Interface mutations in a minibinder against a Knr4/Smi1-like protein

The starting design was a helical, 63-residue minibinder set against a loop-rich surface of a Knr4/Smi1-like domain-containing protein from Bacteroidota. All structures and binding effects here were computed, with nothing measured at the bench.

Target sequence: MEDLINILTEIEYNESCAVSKLSHPAAKLPLHLPQDLRYFLENYSSISLFNDAHYPIKIVGAAEFKRANPIIVGEDVADDVSHNWFIIAHDNHSQYITIDLSKNKQGYCYDSFWDRHGVAGEQAVVAKSFTELLQSLYHAKGQSLYWTEQGFQSLGDAYDD

Starting binder: SIEEEIEALQEEHKALLLLYMRVYKLYKENKEDLGAQLEAQLAQIVAAKERFFIRFEELQAQL

The predicted pose of the binder on its target:
């Protein structure tokens, strides 16, 4: 929790970013959330990371925190592992980032670019927690999708056991 | 318009992603019996997806 609060504070004071806070608890949230994600969704409505940079990213709040498949592929796919993935960030176009709420991979974040989403072997793990995702996006400063940079250490694929 | 063509392409691509996930489920469930046939189908869907991505890049370059 200290790391989450520290990075949220850094983002809040960065002129290239914007943070929107909630005055009231958000809409009903899933019961089983990682503690860092729950804290964020209960207290914030969005983050805009580096809006004028080459790769601006929006971190969604509770109103947009929804299952990925209806948004990305047009309907639920209840019998695929992606059923438990939720939209956590996007670029307002075709780049989505999803967060896994399944029991055994809770908090893992994936590159759900529209052309890679749901494809075994093409679904890179980009972070292992919401806090780690937020730190990595912030440190990239909107100049790249950090997992595509030369030197990024692979974290595996969402379809790995 | 170019924008309209991009939207139509994105909708067709959503259908391919859905098809991929449905065939992948069948592959996982029938690997011992139909594995080779279903792998061939998955490869065809990936090839079609790749053609849509190439067309998407072509249209984006016209904006």
């Amino acid at each position: 929790m200290e790391d989450l609060i520290n990075i949220l504070t850094e983002i809040e004071y960065n002129e290239s970013c914007a943070v929107s806070k909630l005055s009231h608890p958000a809409a009903k949230l899933p019961l089983h959330l990682p503690q860092d994600l729950r804290y964020f969704l209960e207290n914030y409505s969005s983050i805009s990371l580096f809006n004028d940079a080459h790769y601006p990213i929006k971190i969604v709040g509770a109103a947009e925190f929804k299952r990925a498949n209806p948004i990305i592929v047009g309907e639920d796919v209840a019998d695929d592992v992606s059923h438990n993935w939720f939209i956590i960030a996007h670029d307002n176009h075709s780049q989505y980032i999803t967060i896994d709420l399944s029991k055994n991979k809770q908090g893992y974040c994936y590159d759900s670019f529209w052309d890679r989403h749901g494809v075994a072997g093409e679904q890179a793990v980009v972070a292992k927690s919401f806090t780690e995702l937020l730190q990595s996006l912030y440190h990239a400063k909107g100049q790249s999708l950090y997992w595509t940079e030369q030197g990024f250490q692979s974290l595996g694929d969402a379809y790995d056991d | 318009s170019i924008e309209e063509e991009i939207e139509a392409l994105q909708e067709e691509h959503k259908a391919l992603l859905l098809l991929y996930m449905r065939v992948y489920k069948l592959y996982k469930e029938n690997k011992e019996d139909l594995g080779a046939q279903l792998e061939a189908q998955l490869a065809q869907i990936v090839a079609a997806k790749e053609r849509f991505f190439i067309r998407f890049e072509e249209l984006q370059a016209q904006l």

The binder covered two neighbouring patches. On one, its K14, L17 and M21 gathered around target V73, while L18 and R22 met target E75 and K25 paired with target D79. On the other, its Q10, H13, K49, F53 and F56 lay along target F113, W114 and D115. Binder Y20 rested on target V119, and Y24 reached target A120 and Y159. Each mutant below was made from, and compared with, the best design at that point, which I call the parent.

1. L18R, computed against the parent, came out strongly positive for binding. The leucine had only leaned on target E75, a hydrocarbon beside a carboxylate. Arginine formed a salt bridge with E75, lay against target V73 and V77, and hydrogen bonded to the V73 backbone. Its long stem and charged, hydrogen-donating tip probably suited this mix of greasy and acidic groups, enough to outweigh the loss of the bridge between binder K25 and target D79. This mutant became the parent.

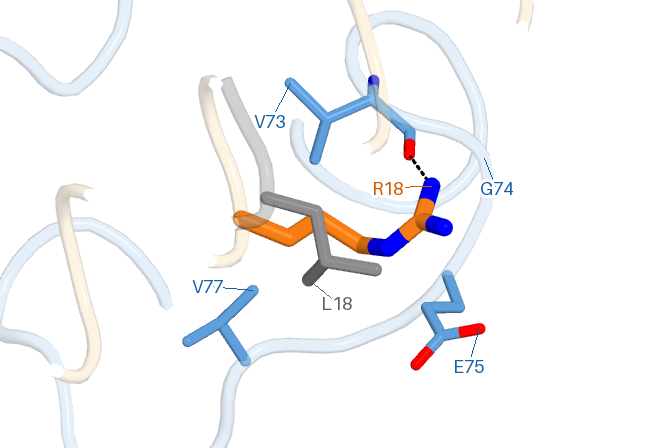
L18R beside target V73, G74, E75 and V77, with the old side chain in gray, the new one in orange and target residues in blue. In every panel, a dashed line is a polar contact in that particular model; a bond that most other predictions lack is treated as absent in the text.

2. The predicted effect of Q37E on binding was about neutral. Neither glutamine nor glutamate kept up any contact with the target, so the added negative charge was presumably too far from the acidic site to matter. Q37 stayed.

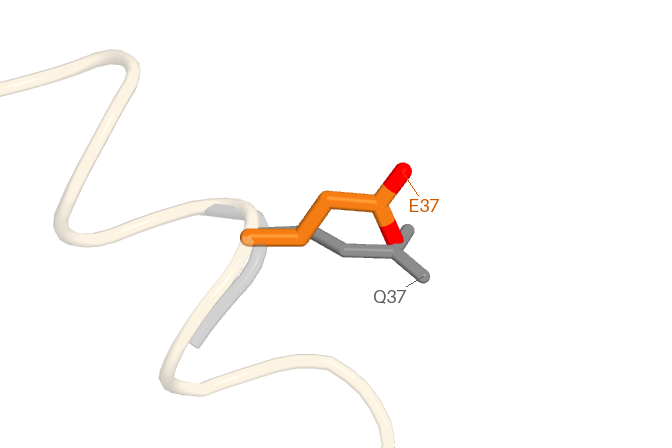
Q37E on the binder, with no target residue near enough to draw.

3. Modelled affinity after R18K and F53I stood far below that of the parent. Lysine kept the salt bridge to target E75 but lost V77 and the hydrogen bond to the V73 backbone. Isoleucine at 53 still touched target F113 and D115 but no longer reached W114, as the parent's phenylalanine did. The contacts suggested that arginine offered more than charge at 18, although either mutation could have caused the drop. Neither was kept.

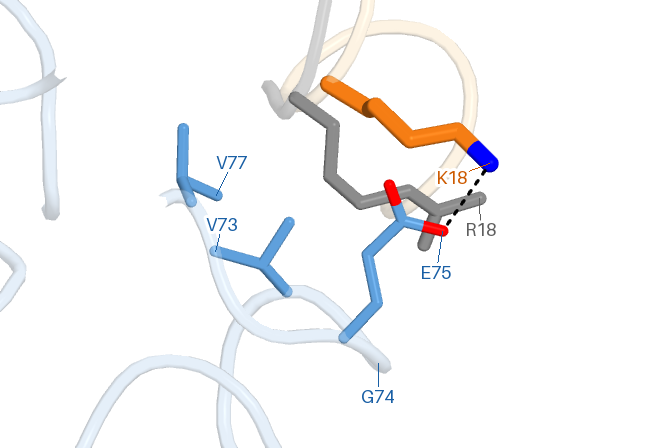
R18K with target V73, G74, E75 and V77.

4. With L17S and F53R in place, the binder was predicted to outbind the parent. Serine remained against target V73 despite its smaller size. Arginine at 53 gave up target F113, stayed on W114 and D115, and added a salt bridge to D115. Meanwhile binder K49 lost its bridges to target D115 and E122, and Y20 picked up target G118. A cation that could both lie along tryptophan and pair with aspartate was a plausible source of the gain, but its share could not be separated from that of L17S. Both were carried forward.

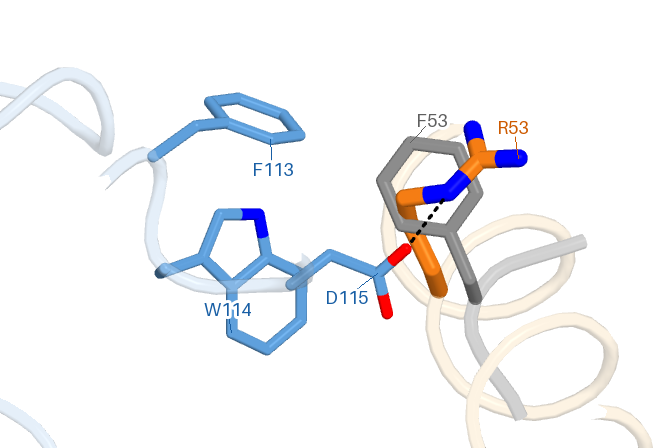
F53R next to target F113, W114 and D115.

5. All told, the R22V and Y24I mutant was expected to bind much more weakly than the parent. Valine could not replace the salt bridge from R22 to target E75 and made no lasting contact. Isoleucine lost the tyrosine's hold on target A120 and Y159 and merely grazed D80. Both short, branched side chains seemed to lack the necessary reach, and both were discarded.

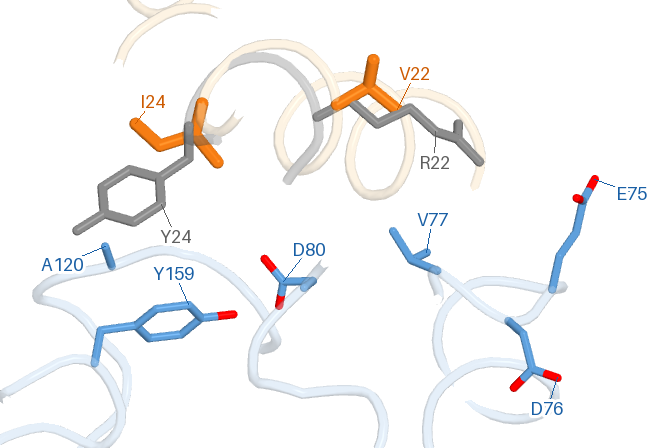
Y24I and R22V with target E75, D80, A120 and Y159 among the surrounding residues.

6. E32D and A43K left the binder likely on par with the parent in predicted binding. Neither position engaged the target steadily before or after, which fitted the indifference to a shorter acid at one and a new positive charge at the other. The parent was unchanged.

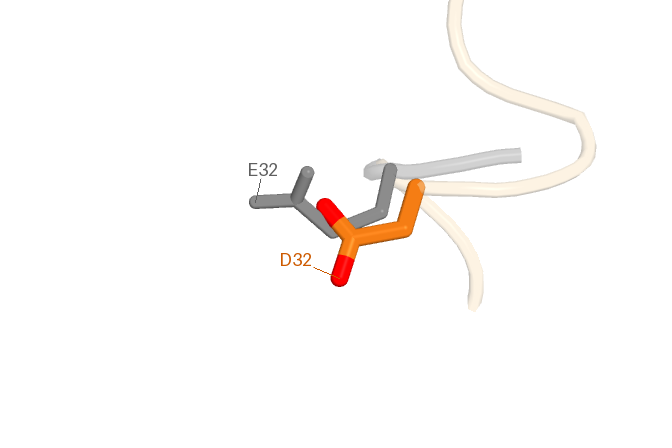
E32D on the binder, where no target residue lies close enough to be shown.

7. Computed against the parent, Y20F was essentially flat for binding. The tyrosine had rested on target G118 and V119, and phenylalanine rested on V119 and A120. With the ring still on V119, the hydroxyl appeared to contribute little. Y20 was retained, since the swap offered no clear advantage.

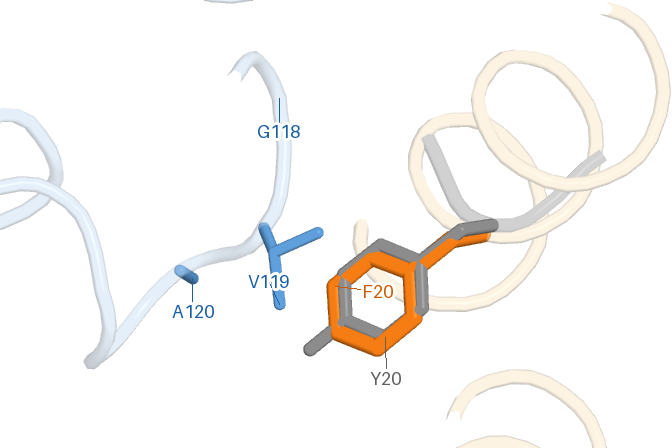
Y20F alongside target G118, V119 and A120.

8. The modelled effect of R22E with R53K on binding was negative. Reversing the charge at 22 removed the salt bridge to target E75 and left the glutamate without a stable partner. Lysine at 53 preserved the packing on target W114 and D115 as well as the bridge to D115. That made R22E the likelier culprit, though the pairing did not prove lysine harmless. Both arginines stayed.

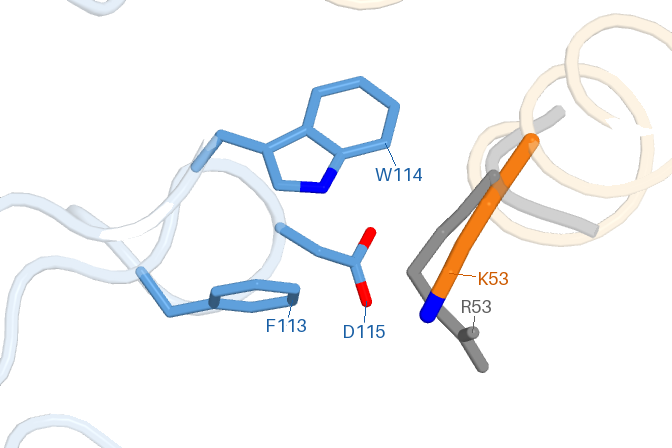
R53K near target F113, W114 and D115.

9. After H13F and S17D, predicted affinity fell far short of the parent's. Phenylalanine still covered target W114 and D115 but had no way to make histidine's hydrogen bond to D115. Aspartate at 17 stayed against target V73, where a charge beside a hydrophobic side chain may have been costly. Binder K49 also lost its hydrogen bond to the D115 backbone, and Y20 came off target G118. Neither mutation went forward.

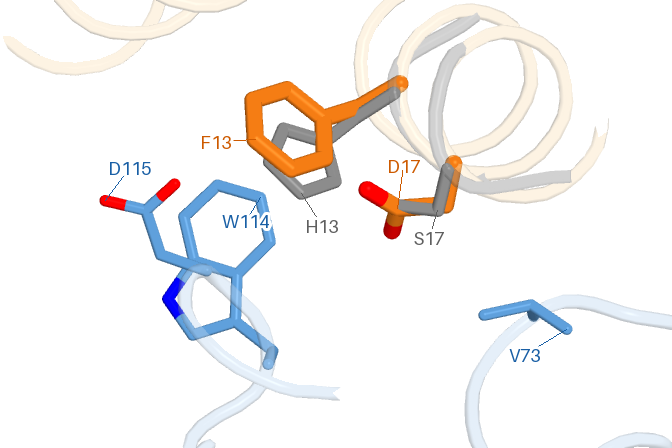
H13F and S17D with target V73, W114 and D115.

10. Carrying M21E and Y24G, the binder was predicted to underperform the parent by a wide margin. It could not be placed reliably on the target, so there were no new contacts to interpret. In the parent, M21 had nestled among target V73, V77, D80 and G118, and Y24 had covered A120 and Y159. An acid near D80, the missing ring and glycine's tendency to loosen a helix could all have contributed. The pair was dropped.

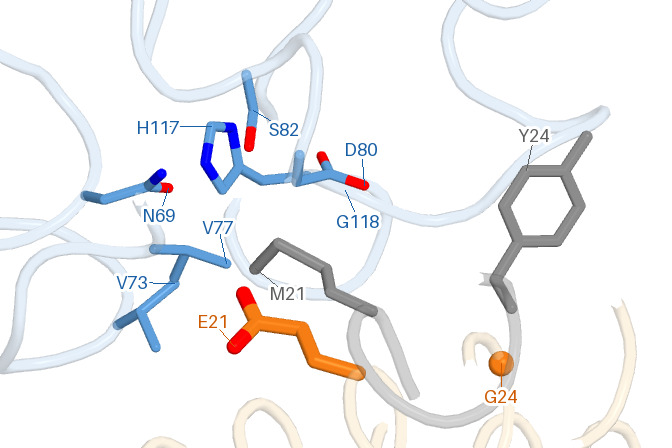
M21E and Y24G with nearby target residues, including V73, V77, D80 and G118.

11. Overall, the K14I and M21S mutant bound far more weakly than the parent in the calculations. Isoleucine lost the contact K14 had made with target V73. Serine left the methionine's site and hydrogen bonded to the backbone of target A120 as the binder shifted, bringing Y20 and Y24 onto target G121. The hydrogen bonds from binder H13 to target D115 and from R18 to the V73 backbone disappeared too. Packing around V73 may therefore have helped hold the whole binder in register. K14 and M21 were kept.

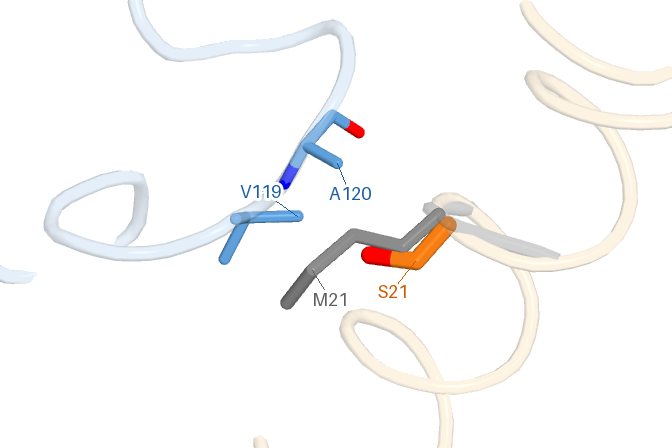
M21S near target V119 and A120, with the old binder laid onto the new pose.

12. H13Y and R18Y gave what was predicted to be a much poorer binder than the parent. Tyrosine at 13 touched target W114 and D115 without the hydrogen bond. Tyrosine at 18 touched target E75 and V77 but lost the salt bridge and all contact with V73. Binder R22 switched from target E75 to D79, and K49 let go of the D115 backbone. Aromatic bulk seemed a poor substitute for specific polar contacts, and the parent stood.

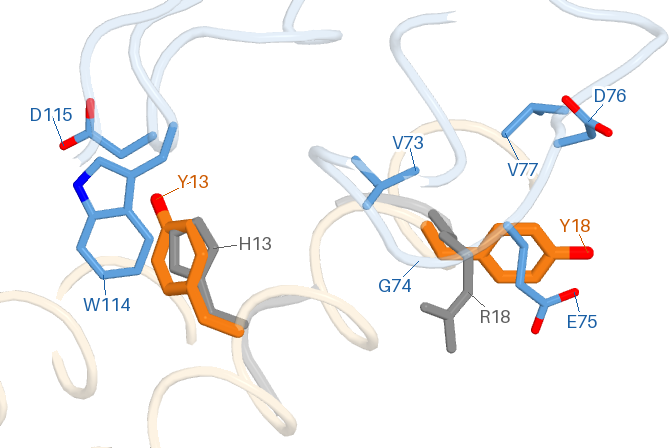
R18Y and H13Y with target residues including V73, E75, V77, W114 and D115.

13. H13L plus M21F, computed against the parent, was negative for binding. Leucine kept target W114 but lost D115 altogether. Phenylalanine met the same target residues as methionine, yet neighbouring binder R18 lost target V77 and its bridge to E75, perhaps crowded by the ring. Binder R53 also left target W114. New contacts from binder Q10, K25 and K49 apparently did not compensate, and neither mutation was adopted.

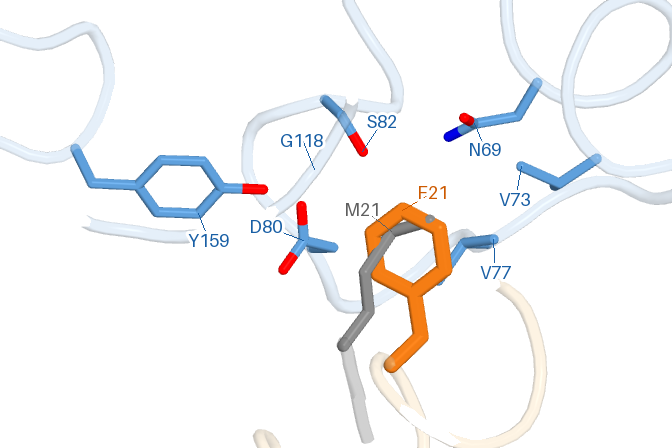
M21F among target residues including V73, V77, D80 and G118.

14. The effect of E50D and F56I on predicted binding was positive. E50 had only brushed target D115, whereas the shorter aspartate formed a salt bridge with target R116. Isoleucine took over the phenylalanine's contact with target W114. Some like charges came close, with D50 near target D115 and binder K49 and R53 near R116. The new bridge may have outweighed those repulsions, but a better fit at 56 was also possible. Both mutations entered the parent.

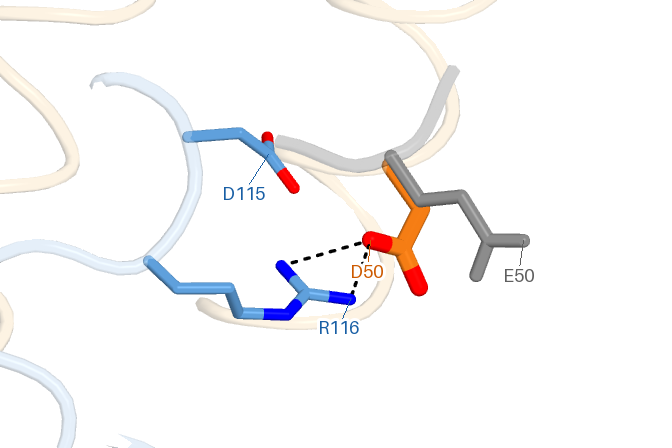
E50D beside target D115 and R116.

15. Expected affinity after M21H stood below that of the parent. Histidine kept target V77 and D80 and hydrogen bonded to D79, but lost V73 and G118. Around it, binder Y20 and K25 gained polar contacts, while R18 lost target V77, Y20 lost G118 and R22 lost its bridge to E75. As a single mutation, this suggested that flexible, nonpolar packing was worth more here than extra hydrogen bonds. M21 stayed.

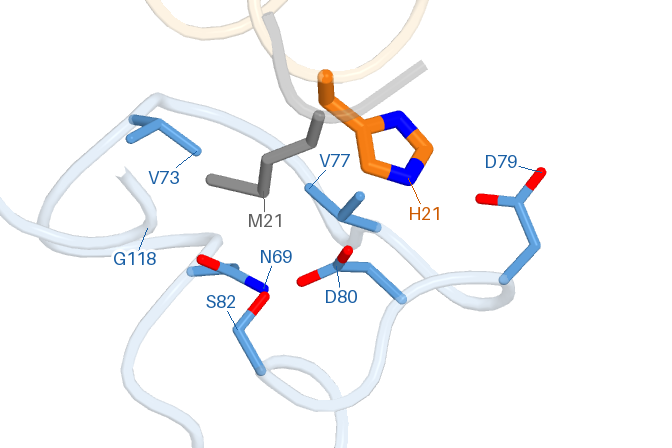
M21H with surrounding target residues, including V73, V77, D79, D80 and G118.

16. With H13D in place, the modelled binder underperformed the parent. Aspartate still touched target W114, but it replaced the hydrogen bond to D115 with a close approach of two negative charges. Binder K49 regained a salt bridge to D115, evidently without making up the difference. Like phenylalanine, tyrosine and leucine before it, aspartate failed to reproduce the histidine's hydrogen bond, and H13 was retained.

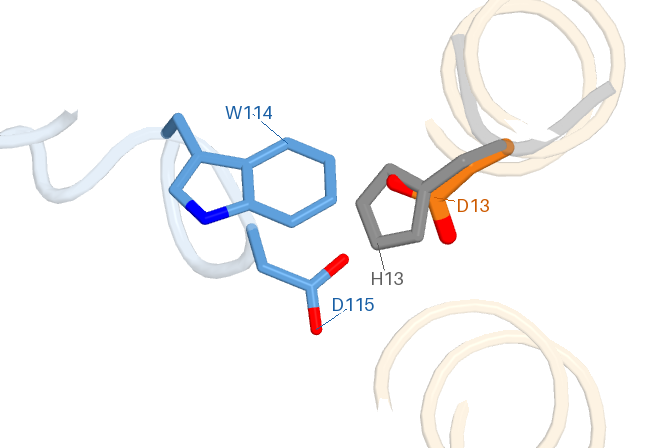
H13D next to target W114 and D115.

17. Taken together, R22E and K49N gave a mutant predicted to bind more weakly than the parent. Glutamate at 22 again forfeited the bridge to target E75. Asparagine, shorter than lysine, lost the hydrogen bond to the backbone of target D115 and only skimmed that residue. Either loss could have mattered, and a restored bridge from binder K25 to target D79 did not rescue the mutant. It was set aside.

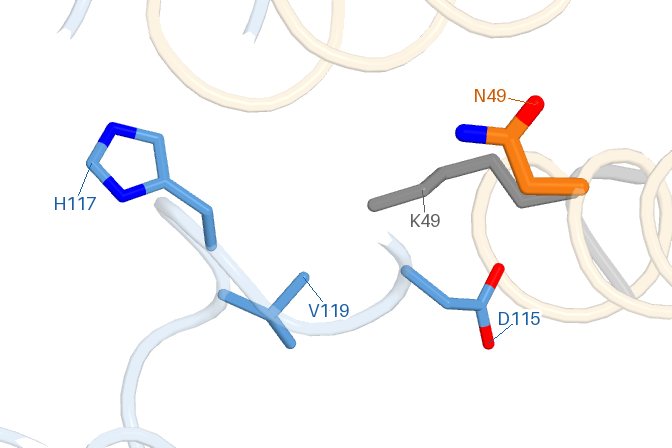
K49N with target D115, H117 and V119.

The best design overall was mutant 14, which carried L17S, L18R, E50D, F53R and F56I. It was predicted to bind far better than the starting design, and its interface was modelled with confidence.

Final binder: SIEEEIEALQEEHKALSRLYMRVYKLYKENKEDLGAQLEAQLAQIVAAKDRFRIRIEELQAQL

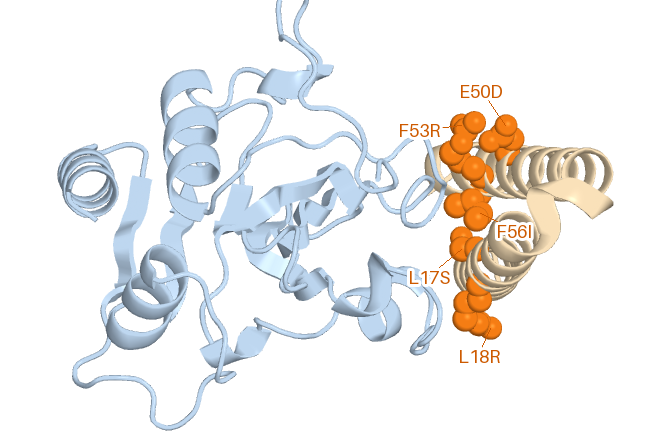
The final complex, with the target in pale blue, the binder in pale orange and the side chains that differ from the start as orange spheres.

As for what this target wanted, the predictions favored side chains that combined packing with well-placed polar contacts. Around target V73, E75 and V77, that meant arginine at binder position 18, the one gain traced to a single mutation, and a flexible, nonpolar methionine at 21. Paired mutations also supported a positive charge at 22 for target E75 and a large aromatic at 24 for target A120 and Y159. A small serine was accommodated at 17, and either tyrosine or phenylalanine served at 20.

Along target W114, D115 and R116, the predictions favored histidine at binder position 13 to hydrogen bond with D115. The preferred combination there also had lysine at 49 reaching the D115 backbone, aspartate at 50 pairing with R116, arginine at 53 spanning W114 and D115, and isoleucine at 56 against W114, though none of these four was tested alone. The changes to avoid were acids facing the target's acids at binder positions 13, 21 and 22, shorter side chains at 21 and 24, and rings that kept some packing at 13 or 18 while sacrificing the hydrogen bonds. Mutations away from the interface, at 32, 37 and 43, made little predicted difference.